What a TraR/DksA family regulator asks of an antibody: one site, residue by residue

The target is a TraR/DksA family transcriptional regulator from Porticoccaceae bacterium, and the binder is an antibody Fv. The site is awkward because it mixes chemistries over a short distance. A helical part offers Lys12, Asn77, Lys80 and Leu81, and the loops after it offer Asn82, Glu83, Ile86, Cys87, Ile88, Glu89, Cys90 and Gly91. So a binder meets positive charge, negative charge, exposed backbone and small greasy patches side by side, and has to answer each in the right place. Everything below, structures and outcomes alike, is computed; nothing was measured at the bench.

Target: MMITQNNSKHFKEILLAMKCQILELNKTSEESKKPVLLDQSSIGRVSRVDAIQQQQMAEASSRRRLIKIKNIEIALNKIKLNEFGICIECGDDIALGRLEIDPTYTKCVNCA
Starting antibody, heavy then light: VH: EVQLVESGGGLVKPGGSLRLSCAASGYIFTSGHIHWVRQAPGKGLEWIGYINPKIGRTHYNEKFKTRFTISVDKAKNSAYLQMNSLRAEDTAVYYCTRDRDHTLILDYWGQGTLVTVSS VL: DIQMTQSPSSLSASVGDRVTITCRASEDLEGDLAWYQQKPGKVPKLLIYDADTLQTGVPSRFSGTGSGTDYTLTISSLQPEDVATYFCQQTFEVPATFGQGTKLEIK

Here is the predicted structure of the unmutated complex.
């Protein structure tokens, strides 16, 4: 199914909203230096091991968020060029239902 | 160095056809779009269209869509502009340009090739 | 399609002058605007993209500003080699569209 002007505007709004959510998570994560999640955990001695593990996962999560922002920006640029929703491998349309799940997908189900 | 070299311009009579070539070098050919832009003598710049060299997808300015076709040969790192049913007003210098990273920002331009459509 | 209008159409200035060229779009570009320089007999050259970012190798006397529908190219101290026609281009959506150009000459 082809991407129309209405569909492109719809996905642009979703992509911008996703970007705003991720940027807010980055801001909250950096401004809250204390282990807020650890305070909510309240699991005795196991909590100290979990605290170290949570810090390592937070750093990995920050890197994953940067990659997501990059992919969102690539998708937004494709909308500018009227190339959004086109499989990068075969050139076929990516199904709209697939893009509703994640508008940053770059491959159709056959090439995935 | 990124290099784009156009060729194939010349004199053609109204109603005729001409195929322009754009040879690209100095970068990964499929990493960016190739655009065609023209400039009539003493006039401004007019966008014709682009091709995504990796998948062959094109987009055209509606003005040219029925008469002009953009294509690529990935083996030769080359793009082409096929122009049919040429008119006097198609007289212009034709440029190929690169749109790196799919941004519509045209960062490298060829030297252009002149097409003259005259009786 | 997004229409691009440049002002003025032509301009004469002296070496050392501050020169300002404006570009207006028919729609909000969200900062997606590029400027090109075309010296006489030469091909267009990218000067500025994203409204205010200098392309590598462009002298710092060139600058860009603007947002929304109104954008400005400034040359802080005009040099003789800046004689050219200047074009703006919206990079917001296909079809790409250009301003009609501003021809800059030295008095």
């Amino acid at each position: 199914m082809m991407i129309t002007q209405n569909n492109s505007k719809h996905f642009k709004e979703i992509l911008l909203a996703m970007k705003c959510q991720i940027l807010e998570l980055n801001k909250t994560s950096e401004e809250s230096k204390k282990p807020v999640l650890l305070d909510q955990s309240s699991i005795g001695r196991v909590s100290r091991v979990d605290a170290i593990q949570q810090q390592q996962m937070a750093e990995a999560s920050s890197r994953r968020r940067l990659i997501k922002i990059k992919n969102i920006e690539i998708a937004l640029n494709k909308i500018k060029l009227n190339e959004f929703g086109i499989c990068i491998e075969c050139g076929d349309d990516i199904a709209l239902g697939r893009l509703e799940i994640d508008p940053t997908y770059t491959k159709c189900v056959n090439c995935a | 160095e990124v290099q784009l070299v156009e060729s194939g311009g010349g004199l053609v009579k109204p109603g005729g056809s001409l195929r322009l070539s754009c040879a690209a070098s100095g970068y990964i050919f499929t990493s960016g779009h190739i655009h065609w832009v023209r400039q009539a003598p003493g006039k401004g710049l007019e966008w014709i269209g682009y091709i995504n060299p990796k998948i062959g997808r094109t987009h055209y300015n509606e003005k040219f869509k029925t008469r002009f076709t953009i294509s690529v040969d990935k083996a030769k790192n080359s793009a082409y502009l096929q122009m049919n049913s040429l008119r006097a007003e198609d007289t212009a210098v034709y440029y190929c340009t690169r749109d790196r990273d799919h941004t519509l920002i045209l960062d490298y331009w060829g030297q252009g090739t002149l097409v003259t459509v005259s009786s | 399609d997004i229409q691009m209008t440049q002002s003025p159409s032509s301009l004469s200035a002296s070496v050392g002058d501050r020169v300002t060229i404006t570009c207006r779009a028919s729609e909000d570009l969200e900062g997606d605007l590029a400027w090109y320089q075309q010296k006489p007999g030469k091909v267009p050259k990218l000067l500025i993209y994203d409204a205010d970012t200098l392309q590598t190798g462009v002298p710092s006397r060139f600058s860009g500003t603007g947002s929304g529908t109104d954008y400005t190219l400034t040359i802080s101290s005009l040099q003789p080699e800046d004689v050219a026609t200047y074009f703006c281009q919206q990079t917001f959506e296909v079809p790409a569209t250009f301003g009609q150009g501003t021809k800059l000459e030295i008095k």

Residues are numbered sequentially along each chain, not by an antibody scheme. In the starting model, heavy CDR-H2 covers the loops: Tyr50 hydrogen-bonds to the backbone of target Leu81 and packs against that residue, Asn52 hydrogen-bonds to Glu83, Ile55 sits on Gly91, Arg57 hydrogen-bonds to the backbone of Asn82 and lies on Ile86, and His59 packs on Asn82. Heavy His33 also hydrogen-bonds to Glu83, while heavy His102 and Leu104 rest on Leu81. The light chain handles the helix, with Asp32 in a salt bridge to Lys80 and Val94 pairing backbone to backbone with Lys80 while packing on Leu81. Each variant below is compared with the template, meaning the best design so far.

Swapped into the starting design, the light D52S/F92L change is predicted to boost binding to the target. Position 52, in CDR-L2, has no steady target contact before or after. Position 92, in CDR-L3, goes from light contact with Lys12 and Lys80 to light contact with Lys80 alone. Elsewhere, heavy Arg57 now also packs on Glu83. These small shifts don't really explain the gain, and the two replacements aren't separated. Both go into the template.

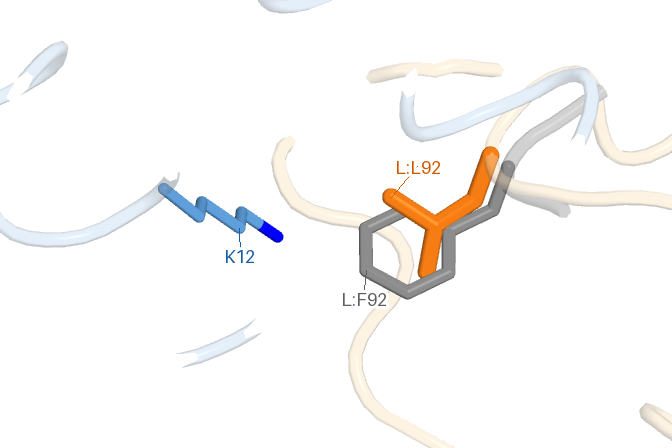
Light F92L in close-up, with the old side chain in gray, the new one in orange and target residue Lys12 in blue. Only one of the repeated predictions is pictured each time, with dashes for its possible hydrogen bonds; the discussion ignores those that don't recur across predictions.

Against the target, the heavy I55E variant is predicted to perform worse than the template. In the template, Ile55 of CDR-H2 packs on Ile88 and Gly91. Glu55 keeps Ile88 but loses Gly91. Around it, heavy Lys54 loses its salt bridge with Glu89, Arg57 its hydrogen bond to the Asn82 backbone, and Asn52 its packing on Glu83, although Tyr50 gains a hydrogen bond and packing there. A likely reason is that a charged acid suits a greasy contact poorly, with target acids nearby as well. Ile55 stays.

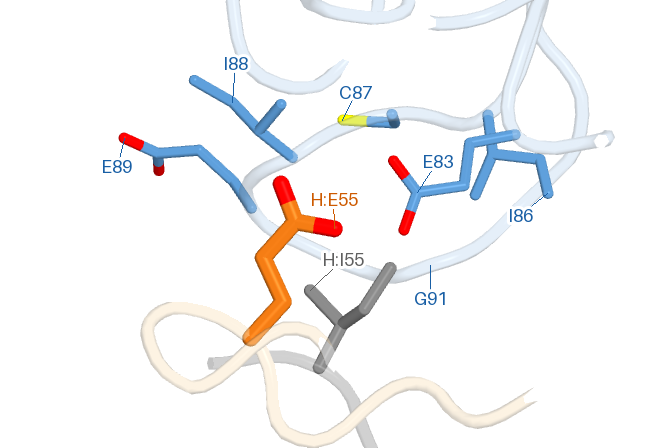
Heavy I55E in close-up, with target residues Glu83, Ile86, Cys87, Ile88, Glu89 and Gly91.

Versus the template, heavy I55T is predicted to bind far worse. It is the same CDR-H2 position, and the same packing on Ile88 and Gly91 is at stake. The model can't place this variant with confidence, so its new contacts can't be read. Threonine is uncharged, so charge can't be the whole story at 55; the shared loss in both variants is isoleucine's larger greasy surface. The template keeps Ile55.

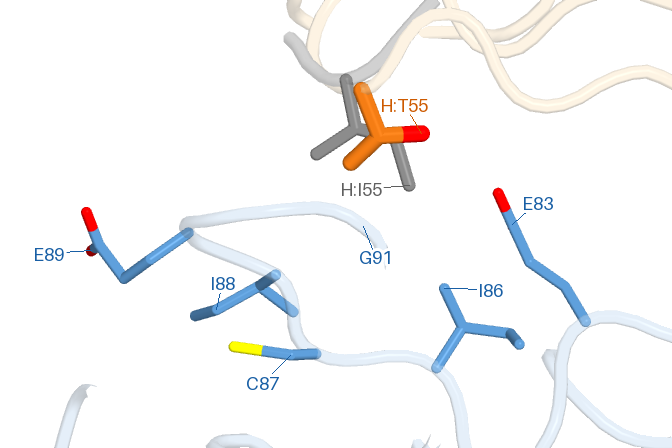
Heavy I55T in close-up, with target residues Glu83, Ile86, Cys87, Ile88, Glu89 and Gly91.

The heavy R57G/H59N variant's binding to the target is predicted to fall far short of the template's. Both positions are in CDR-H2. Arg57 hydrogen-bonds to the Asn82 backbone and packs on Glu83 and Ile86, and His59 packs on Asn82. With both replaced, no reliable binding arrangement comes out. Glycine has no side chain to do arginine's work, which probably hurts, but His59 changes too, so the blame can't be assigned. Neither replacement is kept.

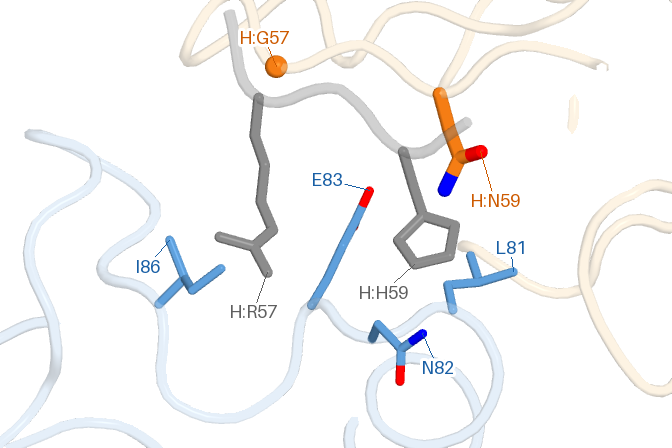
Heavy R57G and H59N in close-up, with target residues Leu81, Asn82, Glu83 and Ile86.

If the binder takes on heavy R57S/D101S, its engagement with the target is predicted to be badly impaired. Arg57 has the contacts just described, while Asp101, in CDR-H3, only grazes Asn77. Again the modelled pose is too uncertain to read. Serine is far too short to cover what arginine covers, so position 57 is the natural suspect, though this pair alone doesn't prove it. The template is unchanged.

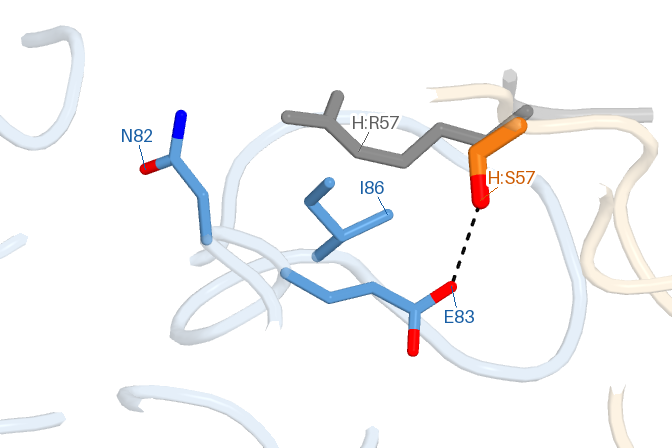
Heavy R57S in close-up, with target residues Asn82, Glu83 and Ile86.

Under heavy D101N, predicted affinity for the target holds about steady. Asn101 makes the same light contact with Asn77 that Asp101 made. The two side chains are close in size, and losing the negative charge seems to cost little here. With no gain to bank, the template keeps Asp101.

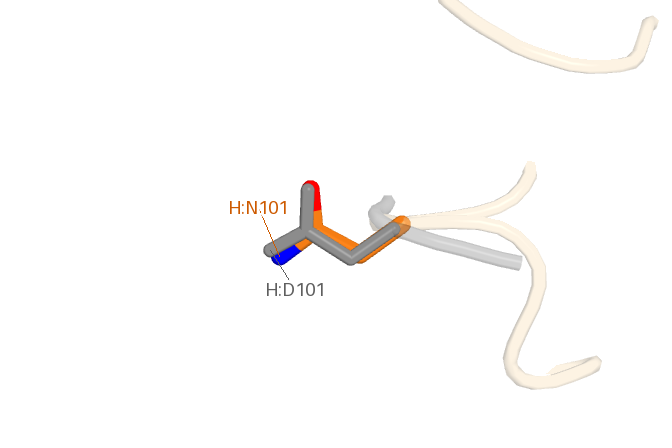
Heavy D101N in close-up, with no target residue close enough to be drawn.

Swapped into the template, the heavy H33R/R57Y change is predicted to impair binding severely. His33, in CDR-H1, hydrogen-bonds to Glu83, and Arg57 holds the Asn82 backbone and packs on Glu83 and Ile86. The model settles on no trustworthy pose. Arginine at 33 could in principle still pair with an acid, so opposite charge on its own evidently doesn't rescue this combination. Which replacement does the damage isn't resolved, and both are dropped.

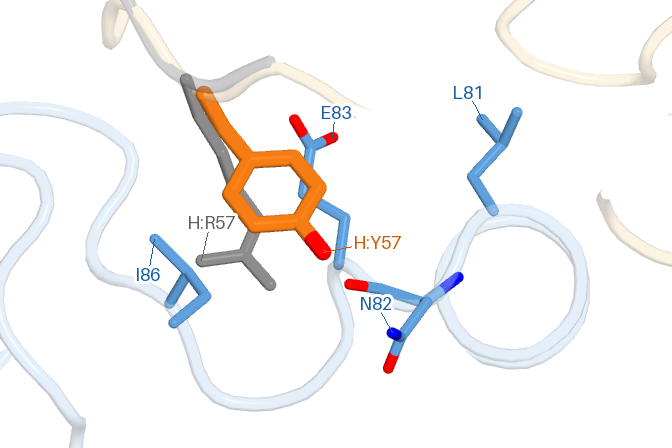
Heavy R57Y laid onto the earlier design's pose, with target residues Leu81, Asn82, Glu83 and Ile86.

Against the target, the heavy L104A/light D32L variant is predicted to perform far worse than the template. Leu104, in CDR-H3, makes slight contact with Leu81 in the template, and light Asp32, in CDR-L1, forms the salt bridge with Lys80. No dependable pose is predicted for the variant. Leucine can't pair with a lysine's charge, which is a reasonable explanation, but the alanine replacement comes along with it. The template keeps both original residues.

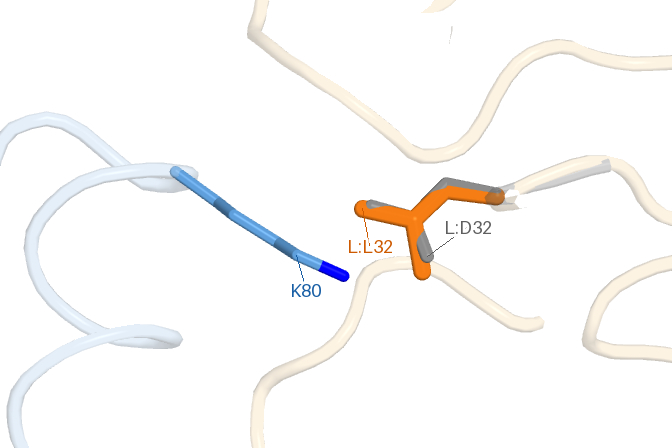
Light D32L laid onto the earlier design's pose, with target residue Lys80.

Versus the template, heavy T103S is predicted to bind better. Thr103, in CDR-H3, lightly touches Asn77 and Lys80; Ser103 lightly touches both and Leu81 too. Serine is threonine minus a methyl group, so a slightly easier fit is possible, but contacts this faint don't account for the gain with any certainty. Ser103 joins the template.

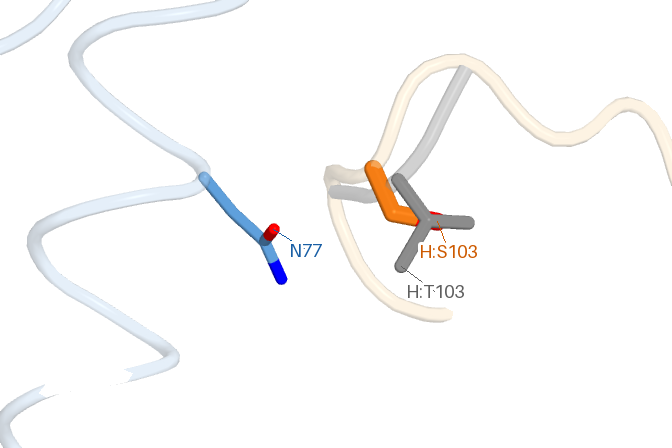
Heavy T103S in close-up, with target residue Asn77.

The heavy K54W/light L92N variant's binding to the target is predicted to fall well below the template's. Lys54, in CDR-H2, has a salt bridge with Glu89. Trp54 swaps it for a hydrogen bond to the Ile88 backbone. In CDR-L3, Asn92 keeps light contact with Lys80 but not Lys12, and the backbone hydrogen bond from neighboring light Thr91 to Lys80 disappears. Losing the charge pair probably matters, though the two replacements can't be told apart. Neither is carried forward.

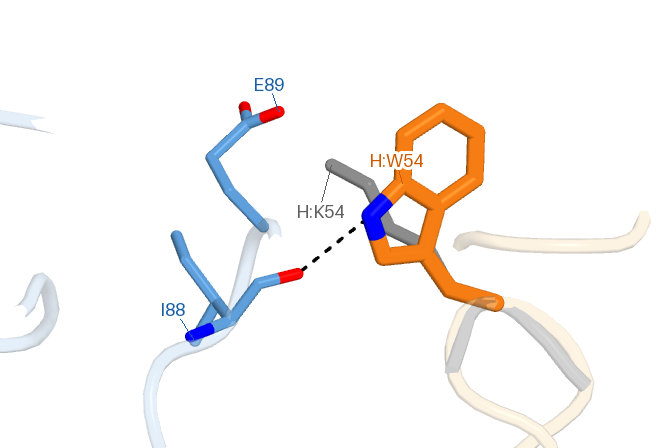
Heavy K54W in close-up, with target residues Ile88 and Glu89.

If the binder takes on light V94L, its engagement with the target is predicted to be impaired. Val94, in CDR-L3, pairs backbone to backbone with Lys80 and packs on Leu81. Leu94 keeps the packing but loses the backbone pairing, and heavy His59 lets go of Asn82. The extra bulk may be pushing the strand away from its partner. Val94 remains in the template.

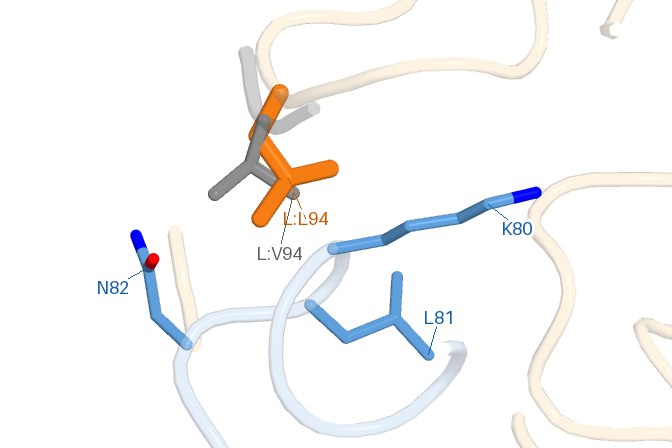
Light V94L in close-up, with target residues Lys80, Leu81 and Asn82.

Under heavy H102N, predicted affinity for the target goes up. This CDR-H3 residue lightly touches Asn77 and Leu81 both before and after. The listed contacts don't explain the improvement; asparagine's smaller size may help, but that's a guess. Asn102 goes into the template.

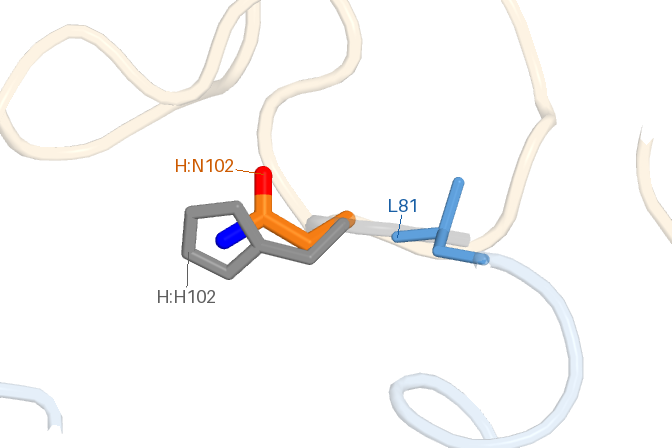
Heavy H102N in close-up, with target residue Leu81.

Swapped into the template, the heavy Y50K change is predicted to impair binding severely. Tyr50, in CDR-H2, both hydrogen-bonds to the Leu81 backbone and packs on Leu81. With lysine there, the predicted pose can't be trusted. Lysine has no aromatic ring to lay on a leucine, which is the likeliest loss. Tyr50 stays put.

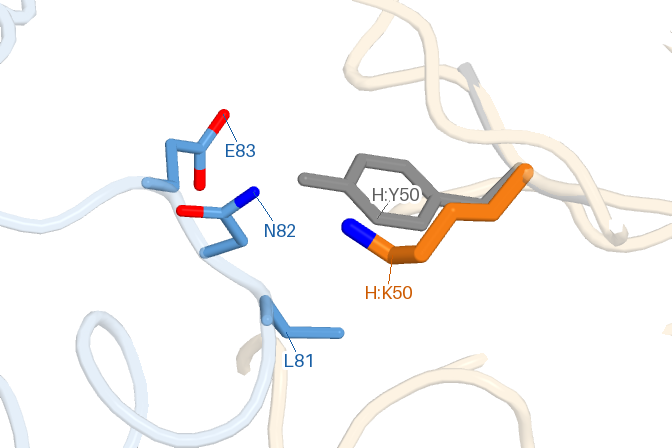
Heavy Y50K laid onto the earlier design's pose, with target residues Leu81, Asn82 and Glu83.

Against the target, the light D32W variant is predicted to perform far worse than the template. Asp32's salt bridge with Lys80 is what's being given up, and the model offers no firm pose in return. This time the position is changed alone. Tryptophan is neutral and much larger, so lost charge and added bulk could both contribute. Asp32 is retained.

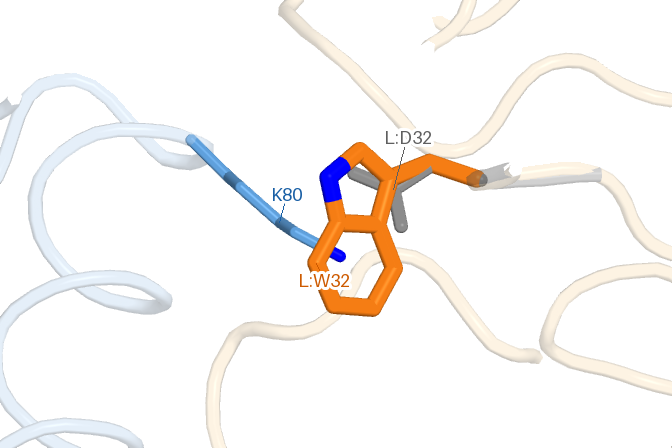
Light D32W laid onto the earlier design's pose, with target residue Lys80.

Versus the template, heavy R57F is predicted to bind about equally well. Arg57 hydrogen-bonds to the Asn82 backbone and packs on Ile86. Phe57 gives up that hydrogen bond but packs on Asn82, Glu83 and Ile86, while heavy His59 gains a hydrogen bond to Asn82 and Asn52 loses its packing on Glu83. A broad aromatic ring seems able to stand in for arginine's reach. The template still keeps Arg57, since there's no gain.

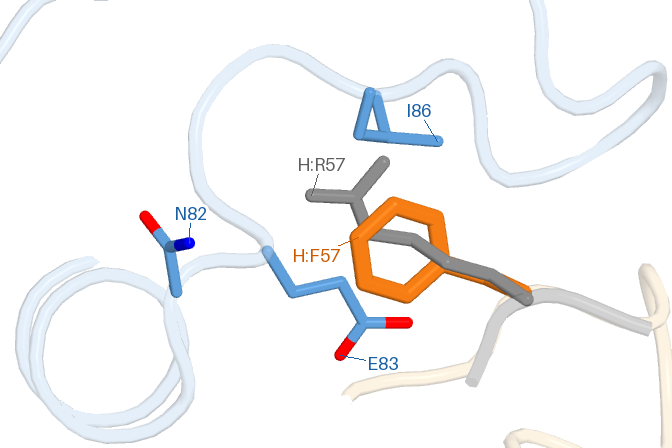
Heavy R57F in close-up, with target residues Asn82, Glu83 and Ile86.

The heavy G32A variant's binding to the target is predicted to roughly parallel the template's. Position 32, in CDR-H1, has no steady contact with the target in either version, though heavy Ser103 now packs on Asn77. One added methyl group away from the target would be expected to change little. Gly32 stays.

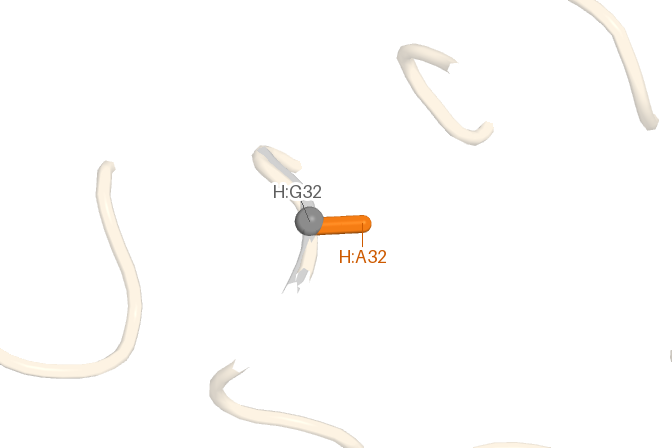
Heavy G32A in close-up, with no target residue close enough to be drawn.

If the binder takes on heavy Y50K/light E93F, its engagement with the target is predicted to be badly impaired. Tyr50's double role at Leu81 is lost again, and light Glu93, in CDR-L3, had only a slight contact with Lys80. No usable pose emerges. Y50K alone already does this much harm, so the pair says little about E93F. The template stands.

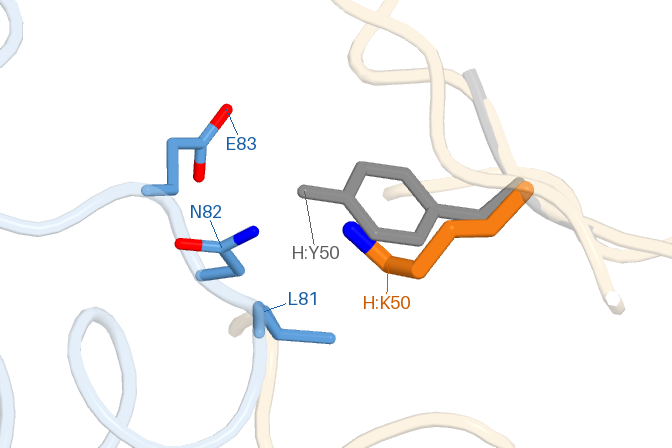
Heavy Y50K laid onto the earlier design's pose, with target residues Leu81, Asn82 and Glu83.

That leaves the overall best design: the starting antibody plus light D52S and F92L and heavy T103S and H102N. It is predicted to bind far better than the start, with a confidently modelled interface.

Final antibody, heavy then light: VH: EVQLVESGGGLVKPGGSLRLSCAASGYIFTSGHIHWVRQAPGKGLEWIGYINPKIGRTHYNEKFKTRFTISVDKAKNSAYLQMNSLRAEDTAVYYCTRDRDNSLILDYWGQGTLVTVSS VL: DIQMTQSPSSLSASVGDRVTITCRASEDLEGDLAWYQQKPGKVPKLLIYDASTLQTGVPSRFSGTGSGTDYTLTISSLQPEDVATYFCQQTLEVPATFGQGTKLEIK

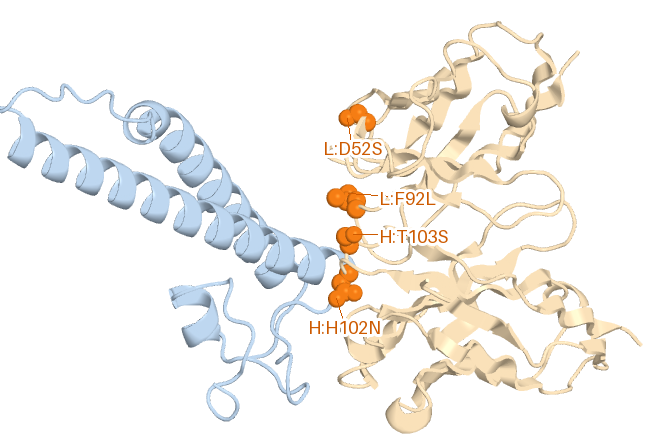
The whole final complex, with the target in pale blue, the binder in pale orange and the side chains that differ from the start as orange spheres.

The final model keeps the starting contacts of heavy His33, Tyr50, Asn52, Ile55, Arg57, His59 and Leu104 and of light Asp32 and Val94. It also shows heavy Lys54 and light Glu30 in salt bridges with Glu89 and Lys12, and backbone hydrogen bonds from heavy Asp101 to Asn77 and light Thr91 to Lys80.

So what does this target want? The predictions favor an aromatic residue with a hydrogen-bonding group at heavy 50, where tyrosine serves Leu81 and lysine fails. They favor a large greasy side chain at heavy 55, over Ile88 and Gly91, and neither an acid nor a small polar residue. Heavy 57 wants reach: arginine or phenylalanine does the job, while glycine and serine appear only in failed pairs, as does tyrosine, whose partner H33R may be at fault. On the light chain, keep an acid at 32 for Lys80 and a compact valine at 94 so the backbone pairing survives. Keeping lysine at heavy 54 opposite Glu89 looks sensible, as does leaving heavy His33, His59 and Leu104 alone, but those were only changed alongside other residues. The rim of CDR-H3 is more forgiving: 101 tolerates loss of charge, and small polar residues at 102 and 103 are predicted to help, for reasons the contacts don't show.